Q: A lysine reaches from a loop of the target toward the antibody's heavy chain. The target is a DUF2789 domain-containing protein from Pseudomonadota, and the binder is an Fv.

Target sequence: METQFHTMENLFLQLGLKNDAYAIRRFIEIHRLQDDENIEDALFWSPNQAAFLRECLTADSDWAEVVDQLSAQLRV

Starting Fv: VH: QVQLVQSGAEVKKPGSSVKVSCKASGYTFSDYYIHWVRQAPGQGLEWMGEIFPKEGDTDYNQRFKGRVTITADESTSTAYMELSSLRSEDTAVYYCARGAMANHYLFDIWGQGTLVTVSS VL: DIVMTQTPLSLSVTPGQPASISCRSSQSLVSFFGLTFLHWYLQKPGQSPQLLIYEVSDRASGVPDRFSGSGSGTDFTLKISRVEAEDVGVYYCMQGTRYPPTFGQGTKLEIK

Predicted structure:
């Protein structure tokens, strides 16, 4: 049986955020990215959260996919 | 400037309820969690619960389950904490605090505190 | 719930001397990728708590660099390199890594 580890819920848990479906939706609603803004550069992250996101994007393709999904949702 | 201003001190009898208000200014109230933390005289800090004002979504510390109700009014930028079935052990200063934008368990702004005294 | 244990519970320091406060958690506070949401608050006499250090070692805005935080896993330390009169109060560590958030019992700092 395949266990999903690289999920949006687990990403939020790793970021120290409340990770239920309502909390994820709320975060996305109030935090917006401009078209040319990289998610890891957004000012609402702490420096350590930003560093974690950069590590996800550069060193782990499975986490990079989840972070890209979040990035896309923050642009809508 | 960002601030949280709480209602004044209260004296209550055992078995009654208290409702403390916390008025926010200087930021978009509905976009940040509000937490309630209490401090009994000479004691440490104890987290009571939280609300996300935009949706009214709450979570409570299990040790207060059934006695605490947290609400928010977006139109007045005010959060409320109501503690029922008061006992003398509930005598404390009650604080509201704002969770940081992307780290909501990081309490970056605190109200001045409200003393609630429960005595017969 | 994660129990946060502070030592000492009280200390008295001569101005200009260093101070060190320990905070220990009953479970590891390290997230999968090493993020740790361990924070320190200072409650000055007659005031509400104020954020001092967040995420183990990062100083909040306006906090002087004589305050430093360190640690990992279950063991965390707040250090004041040279204690000043305005540093008196009660220091609390707090974890926000695991629900629910929990505080240490506090360390009272006094000037000799």

What surrounds that lysine?

A: Target K18 forms salt bridges with HC E50 and D59 and lies against HC Y33 and H104. HC and LC mean the binder's heavy and light chains, each numbered sequentially. All the structures and binding effects discussed here are computed, and nothing has been measured. Each variant is compared with the reference, the best design so far.

Q: HC H104 rests against target L17 and K18. What does H to Q at position 104 do?

A: Predicted affinity is about the same, so the starting design remains the reference. Glutamine gives up the packing on L17 but stays against K18 and hydrogen-bonds to its backbone, which may be an even trade.

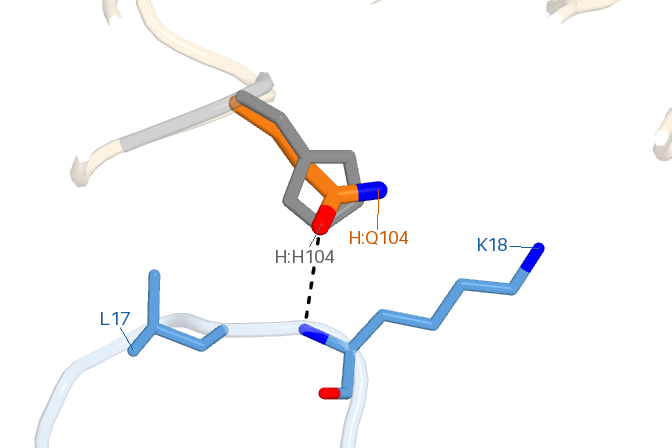
HC H to Q at position 104 beside target L17 and K18, with the old side chain gray, the new one orange and target residues blue. These views use one predicted model apiece and draw its polar contacts as dashes; only those that persist from model to model count as bonds in the text.

Q: HC E55 forms salt bridges with target R25 and R26, close to the like charge of target E29. How does E to S at position 55 fare?

A: The predicted effect is negative. The variant has no reliable bound pose, so its contacts are unknown. Attraction to the arginines probably outweighs any repulsion from E29.

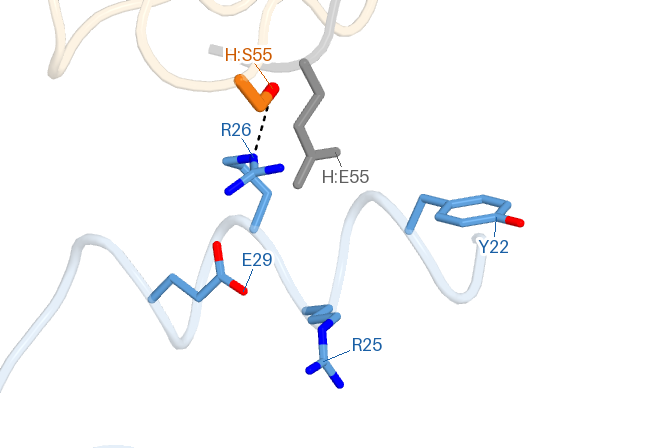
HC E to S at position 55, with target Y22, R25, R26 and E29.

Q: What about HC D to P at position 57 together with LC D to K at position 58? The HC aspartate pairs with target R26, and the LC aspartate hydrogen-bonds to target N48.

A: This variant is predicted to diminish binding, and its placement is uncertain. Proline removes a charge and restricts the backbone, while lysine reverses a charge and cannot accept a hydrogen bond through its side chain. Either could be responsible.

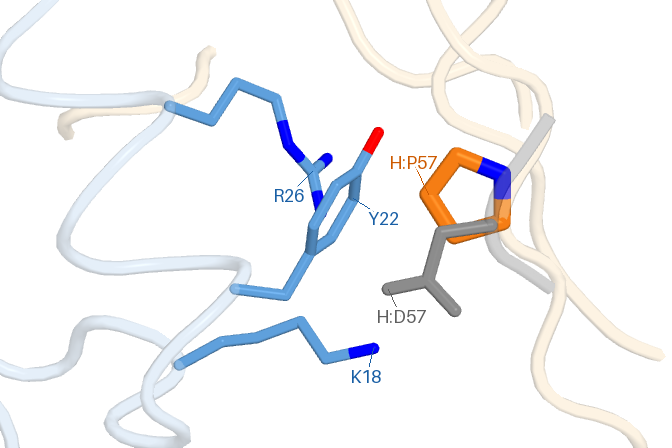
HC D to P at position 57, with target K18, Y22 and R26.

Q: Another variant combines HC N to V at position 103 with LC S to R at position 31. The asparagine only grazes target G16, L17 and Q49, and the serine grazes target Q14. What happens?

A: The modelled interface improves, and both replacements enter the reference. The valine makes equally faint contact, while the arginine lies against target L13 and Q14. HC H104 gains a backbone hydrogen bond with target G16, and HC A102 loses its packing on target F44. Arginine's reach may help, as may valine's effect on loop shape, but this variant cannot separate them.

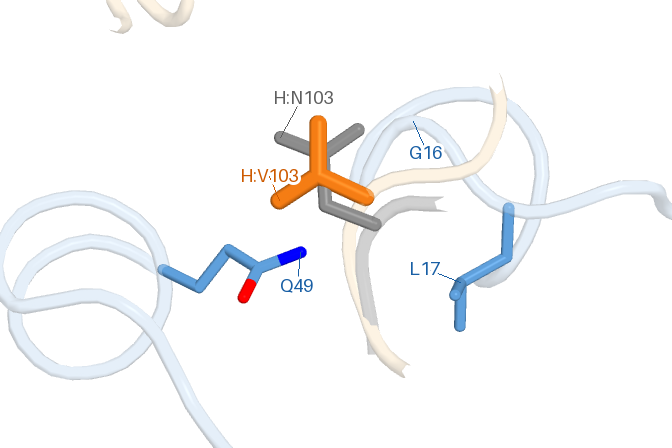
HC N to V at position 103, with target G16, L17 and Q49.

Q: HC E50 has that salt bridge to target K18. What follows from E to V at position 50?

A: Predicted affinity is much lower, and no dependable pose emerges. Valine is short and nonpolar, so it probably leaves the lysine's charge poorly compensated, even with HC D59 still present.

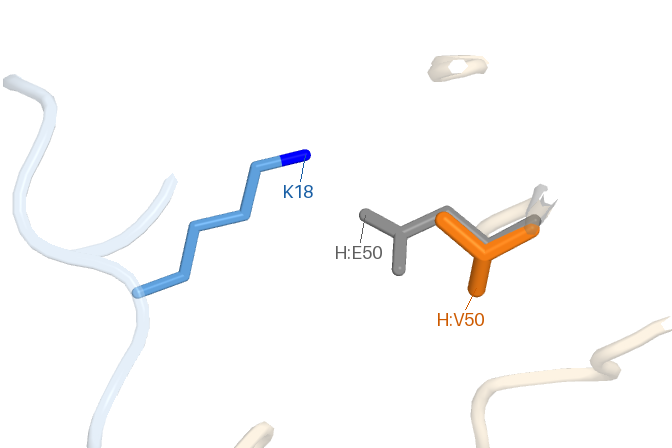
HC E to V at position 50, laid onto the earlier design's pose beside target K18.

Q: LC E55 hydrogen-bonds to target S46 and N48. What is the effect of E to H at position 55?

A: The predicted effect is strongly negative. The complex cannot be modelled with confidence. Histidine can form hydrogen bonds, but its ring probably cannot reproduce the reach and geometry of the carboxylate.

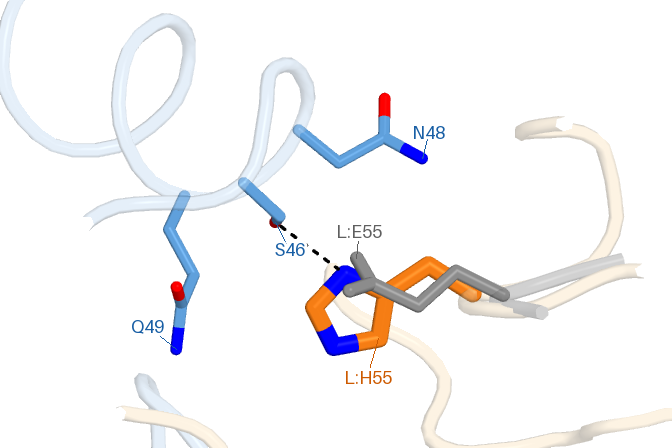
LC E to H at position 55, with target S46, N48 and Q49.

Q: Next door, the framework residue LC Y54 brushes target S46 and P47. What about Y to F at position 54?

A: Predicted binding is essentially unchanged, and the reference keeps tyrosine. Phenylalanine just skims S46, and LC R31 loses its packing on target Q14. The hydroxyl appears to contribute little.

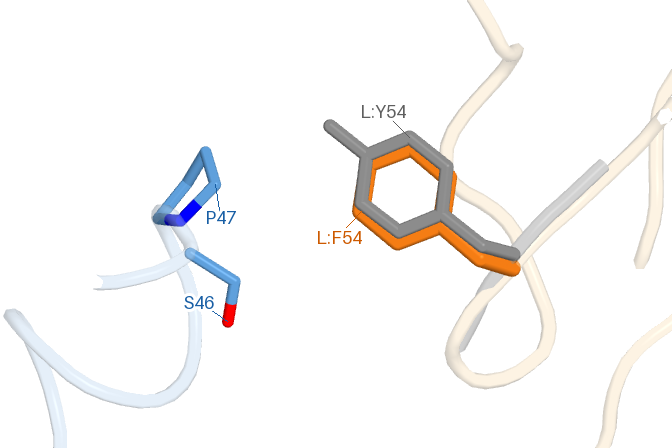
LC Y to F at position 54, with target S46 and P47.

Q: HC F52 lies against target R26 and I30, and HC D59 pairs with target K18. How do F to L at position 52 and D to T at position 59 fare together?

A: The modelled interface deteriorates. Leucine keeps the contact with R26 but loses I30. Threonine hydrogen-bonds to K18, which gains a salt bridge with HC D57. The cost could come from reduced packing, the missing charge or both.

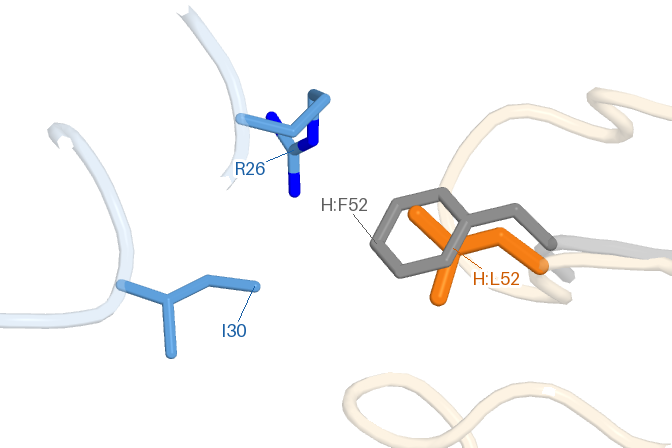
HC F to L at position 52, with target R26 and I30.

Q: Consider HC Y to Q at position 33 with LC L to F at position 35. The tyrosine lies against target K18 and hydrogen-bonds to target R26, while the leucine sits among target L15, N48 and F52. What is the result?

A: The pair is predicted to diminish binding sharply, leaving no trustworthy pose. Glutamine lacks the flat ring that supports the lysine, and phenylalanine may crowd the leucine's space. Their separate effects are unknown.

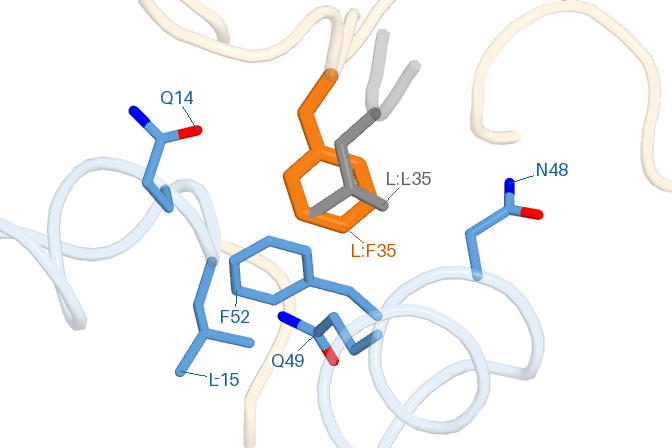
LC L to F at position 35, with target Q14, L15, N48, Q49 and F52.

Q: LC R31 contacts target L13 and Q14 in the reference. What does R to T at position 31 do?

A: Predicted affinity is lower. Threonine reaches Q14 but not L13, and nearby contacts shift, with target W63 passing from LC F32 to LC F33. This suggests that arginine contributes in its own right, probably through its length.

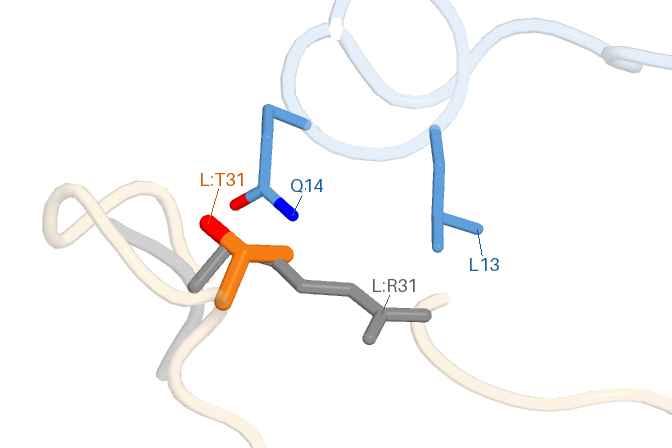
LC R to T at position 31, with target L13 and Q14.

Q: Returning to LC L35, among target L15, N48 and F52, what about L to Y at position 35 alone?

A: The predicted effect is large and negative, with no well-defined complex. Both variants with an aromatic ring here fare poorly, consistent with a space that fits leucine but little more.

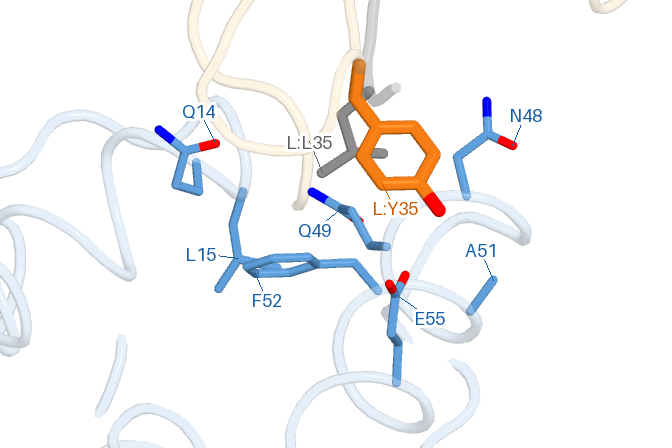
LC L to Y at position 35, with target residues including L15, N48 and F52.

Q: LC F32 touches target F5, Q14 and W63, and its backbone hydrogen-bonds to Q14. How does F to V at position 32 compare?

A: The predicted effect is neutral, so the reference stands. Valine keeps the hydrogen bond and packing with Q14, and touches target F52 in place of F5 and W63. An aromatic ring seems unnecessary here.

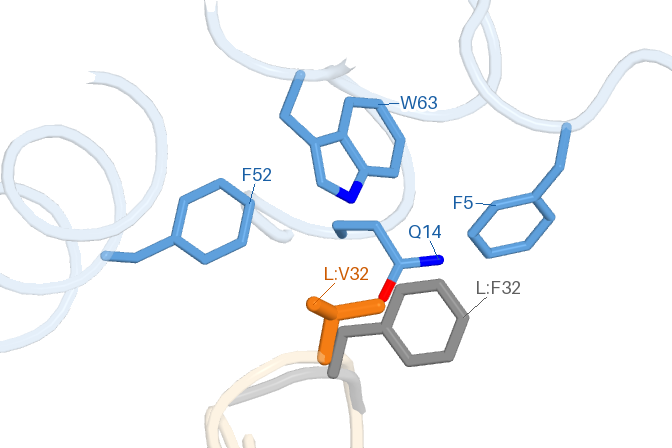
LC F to V at position 32, with target F5, Q14, F52 and W63.

Q: And HC F52, against target R26 and I30, with the single replacement F to T at position 52?

A: Predicted affinity is far lower, and the binding pose is unresolved. Small, polar threonine probably cannot cover the isoleucine and the arginine's stem as the ring does. That fits the lost I30 contact in the leucine variant.

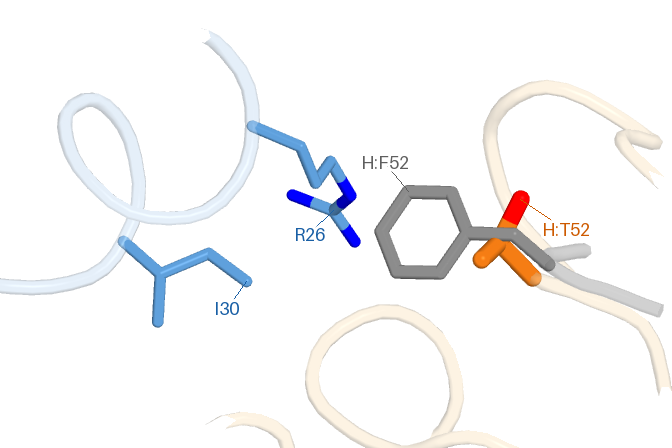
HC F to T at position 52, with target R26 and I30.

Q: For LC E55, the hydrogen-bond partner of target S46 and N48, what does E to S at position 55 give?

A: The modelled interface deteriorates severely. A backbone hydrogen bond links the position to N48, but the bond to S46 is gone, and LC F33 loses contact with target C56. Taken with the histidine variant, this suggests that polarity alone cannot stand in for glutamate.

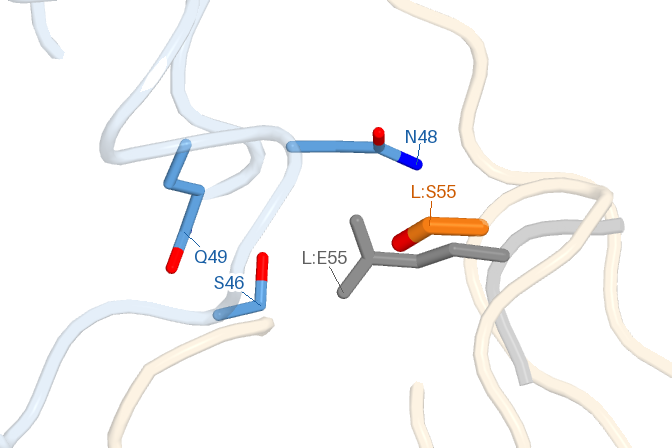
LC E to S at position 55, with target S46, N48 and Q49.

Q: What about HC E to D at position 55 plus LC Y to L at position 54? The glutamate pairs with target R25 and R26, and the tyrosine lightly meets target S46 and P47.

A: Predicted affinity holds about level, and neither replacement is kept. Aspartate retains the salt bridge to R26 only, and leucine makes no consistent target contact. Given the serine variant at HC 55, an acid that reaches R26 may be enough, although the paired replacements could offset each other.

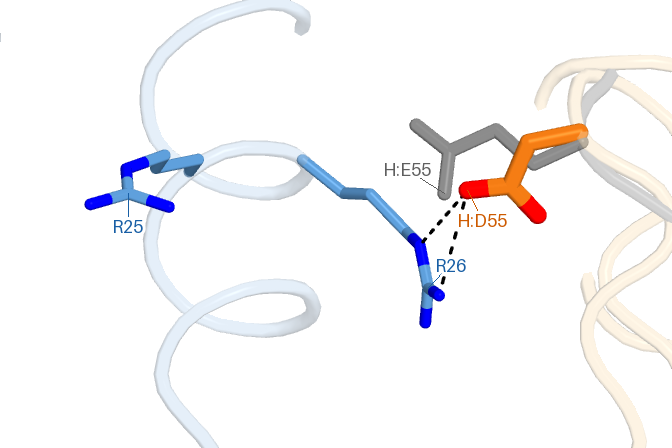
HC E to D at position 55, with target R25 and R26.

Q: HC M101 leans on target I30 and H31. What happens with M to S at position 101?

A: The replacement is predicted to boost binding and joins the reference. Serine makes only glancing contact with target L17, F27 and H31, so the contacts do not explain the gain. A smaller residue might let the loop settle more easily.

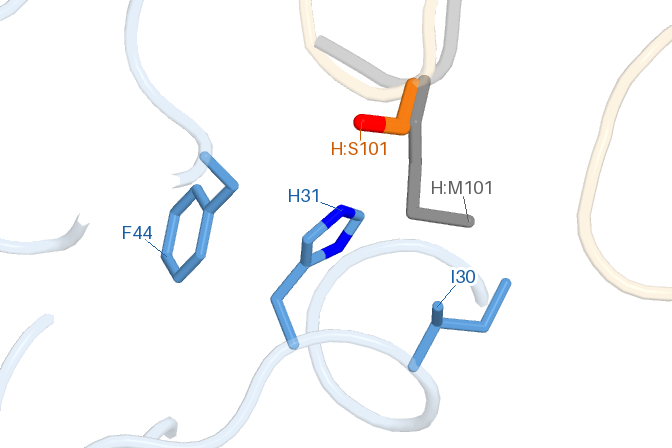
HC M to S at position 101, with target I30, H31 and F44.

Q: Its neighbor HC A102 makes a backbone hydrogen bond to target Q49. What does A to G at position 102 do?

A: The predicted effect is negative, so alanine stays. The bond to Q49 survives and HC S101 gains one to target H31, which leaves the loss unexplained by contacts. Glycine may loosen the loop, or remove a methyl group that meets target F44 or W45 in some of the models.

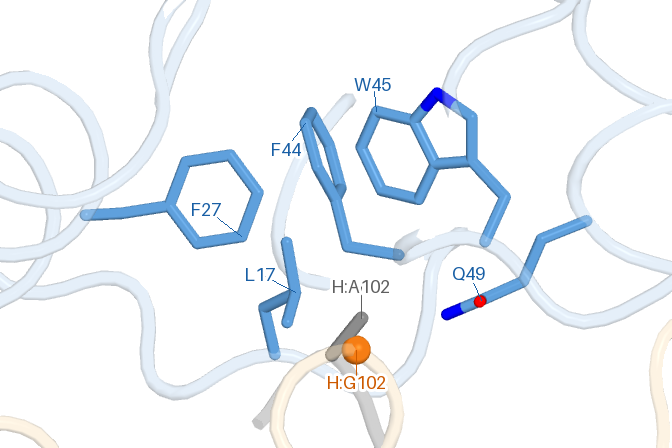
HC A to G at position 102, with target L17, F27, F44, W45 and Q49.

Q: LC F32 now rests on target Q14 and W63, with its backbone bonded to Q14. How does F to L at position 32 fare?

A: Predicted affinity is higher, and this variant becomes the reference. Leucine keeps those contacts and also reaches target F5. Phenylalanine touches F5 in an earlier reference too, so the gain may reflect fit: leucine is more adaptable than the ring and longer than valine.

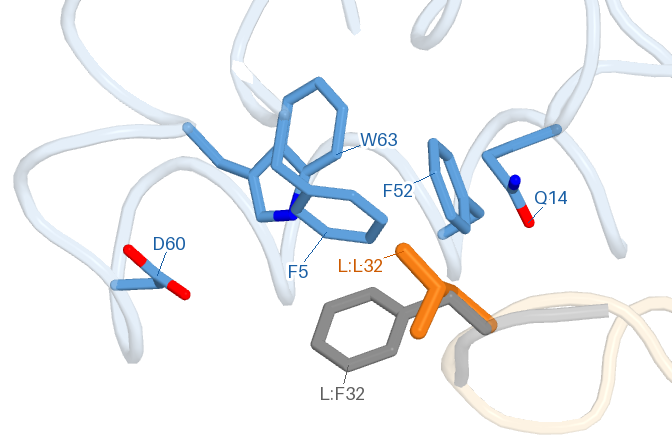
LC F to L at position 32, with target F5, Q14, F52, D60 and W63.

Q: Which design comes out best overall?

A: The best is that last reference: VH: QVQLVQSGAEVKKPGSSVKVSCKASGYTFSDYYIHWVRQAPGQGLEWMGEIFPKEGDTDYNQRFKGRVTITADESTSTAYMELSSLRSEDTAVYYCARGASAVHYLFDIWGQGTLVTVSS VL: DIVMTQTPLSLSVTPGQPASISCRSSQSLVRLFGLTFLHWYLQKPGQSPQLLIYEVSDRASGVPDRFSGSGSGTDFTLKISRVEAEDVGVYYCMQGTRYPPTFGQGTKLEIK

It carries HC M to S at position 101 and N to V at position 103, with LC S to R at position 31 and F to L at position 32. Its predicted affinity is far higher than that of the starting design, and its interface is modelled with confidence.

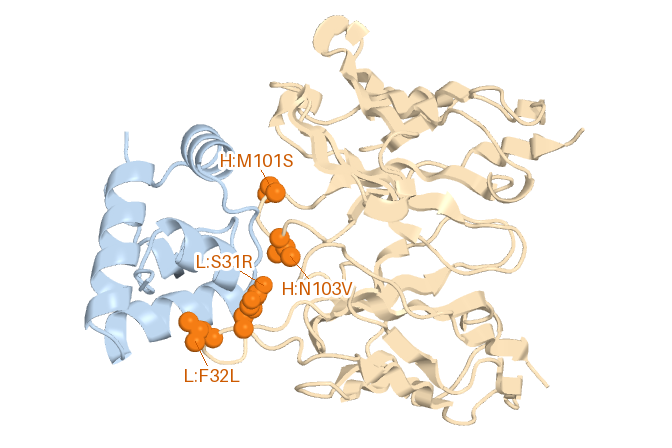
The whole final complex, with the target pale blue, the binder pale orange and side chains that differ from the start as orange spheres.

Q: What does this target want from a binder?

A: The predictions favor acids facing its basic residues, with HC E50 and D59 at target K18, and HC E55 and D57 at target R26. The evidence is firmest for E50, since D57 and D59 change only in paired variants. They also favor an aromatic HC F52 over target R26 and I30, probably HC Y33 beside K18, and glutamate at LC 55 for target S46 and N48.

Elsewhere, size seems to matter. The models prefer leucine at LC 32 and 35, a long arginine at LC 31, and serine at HC 101 followed by alanine. HC V103 belongs to the best design, though its own contribution is unknown, and HC 104 and LC 54 tolerate the replacements tried. The predictions argue against removing the interface acids, shrinking HC F52, putting an aromatic ring at LC 35 or placing glycine at HC 102.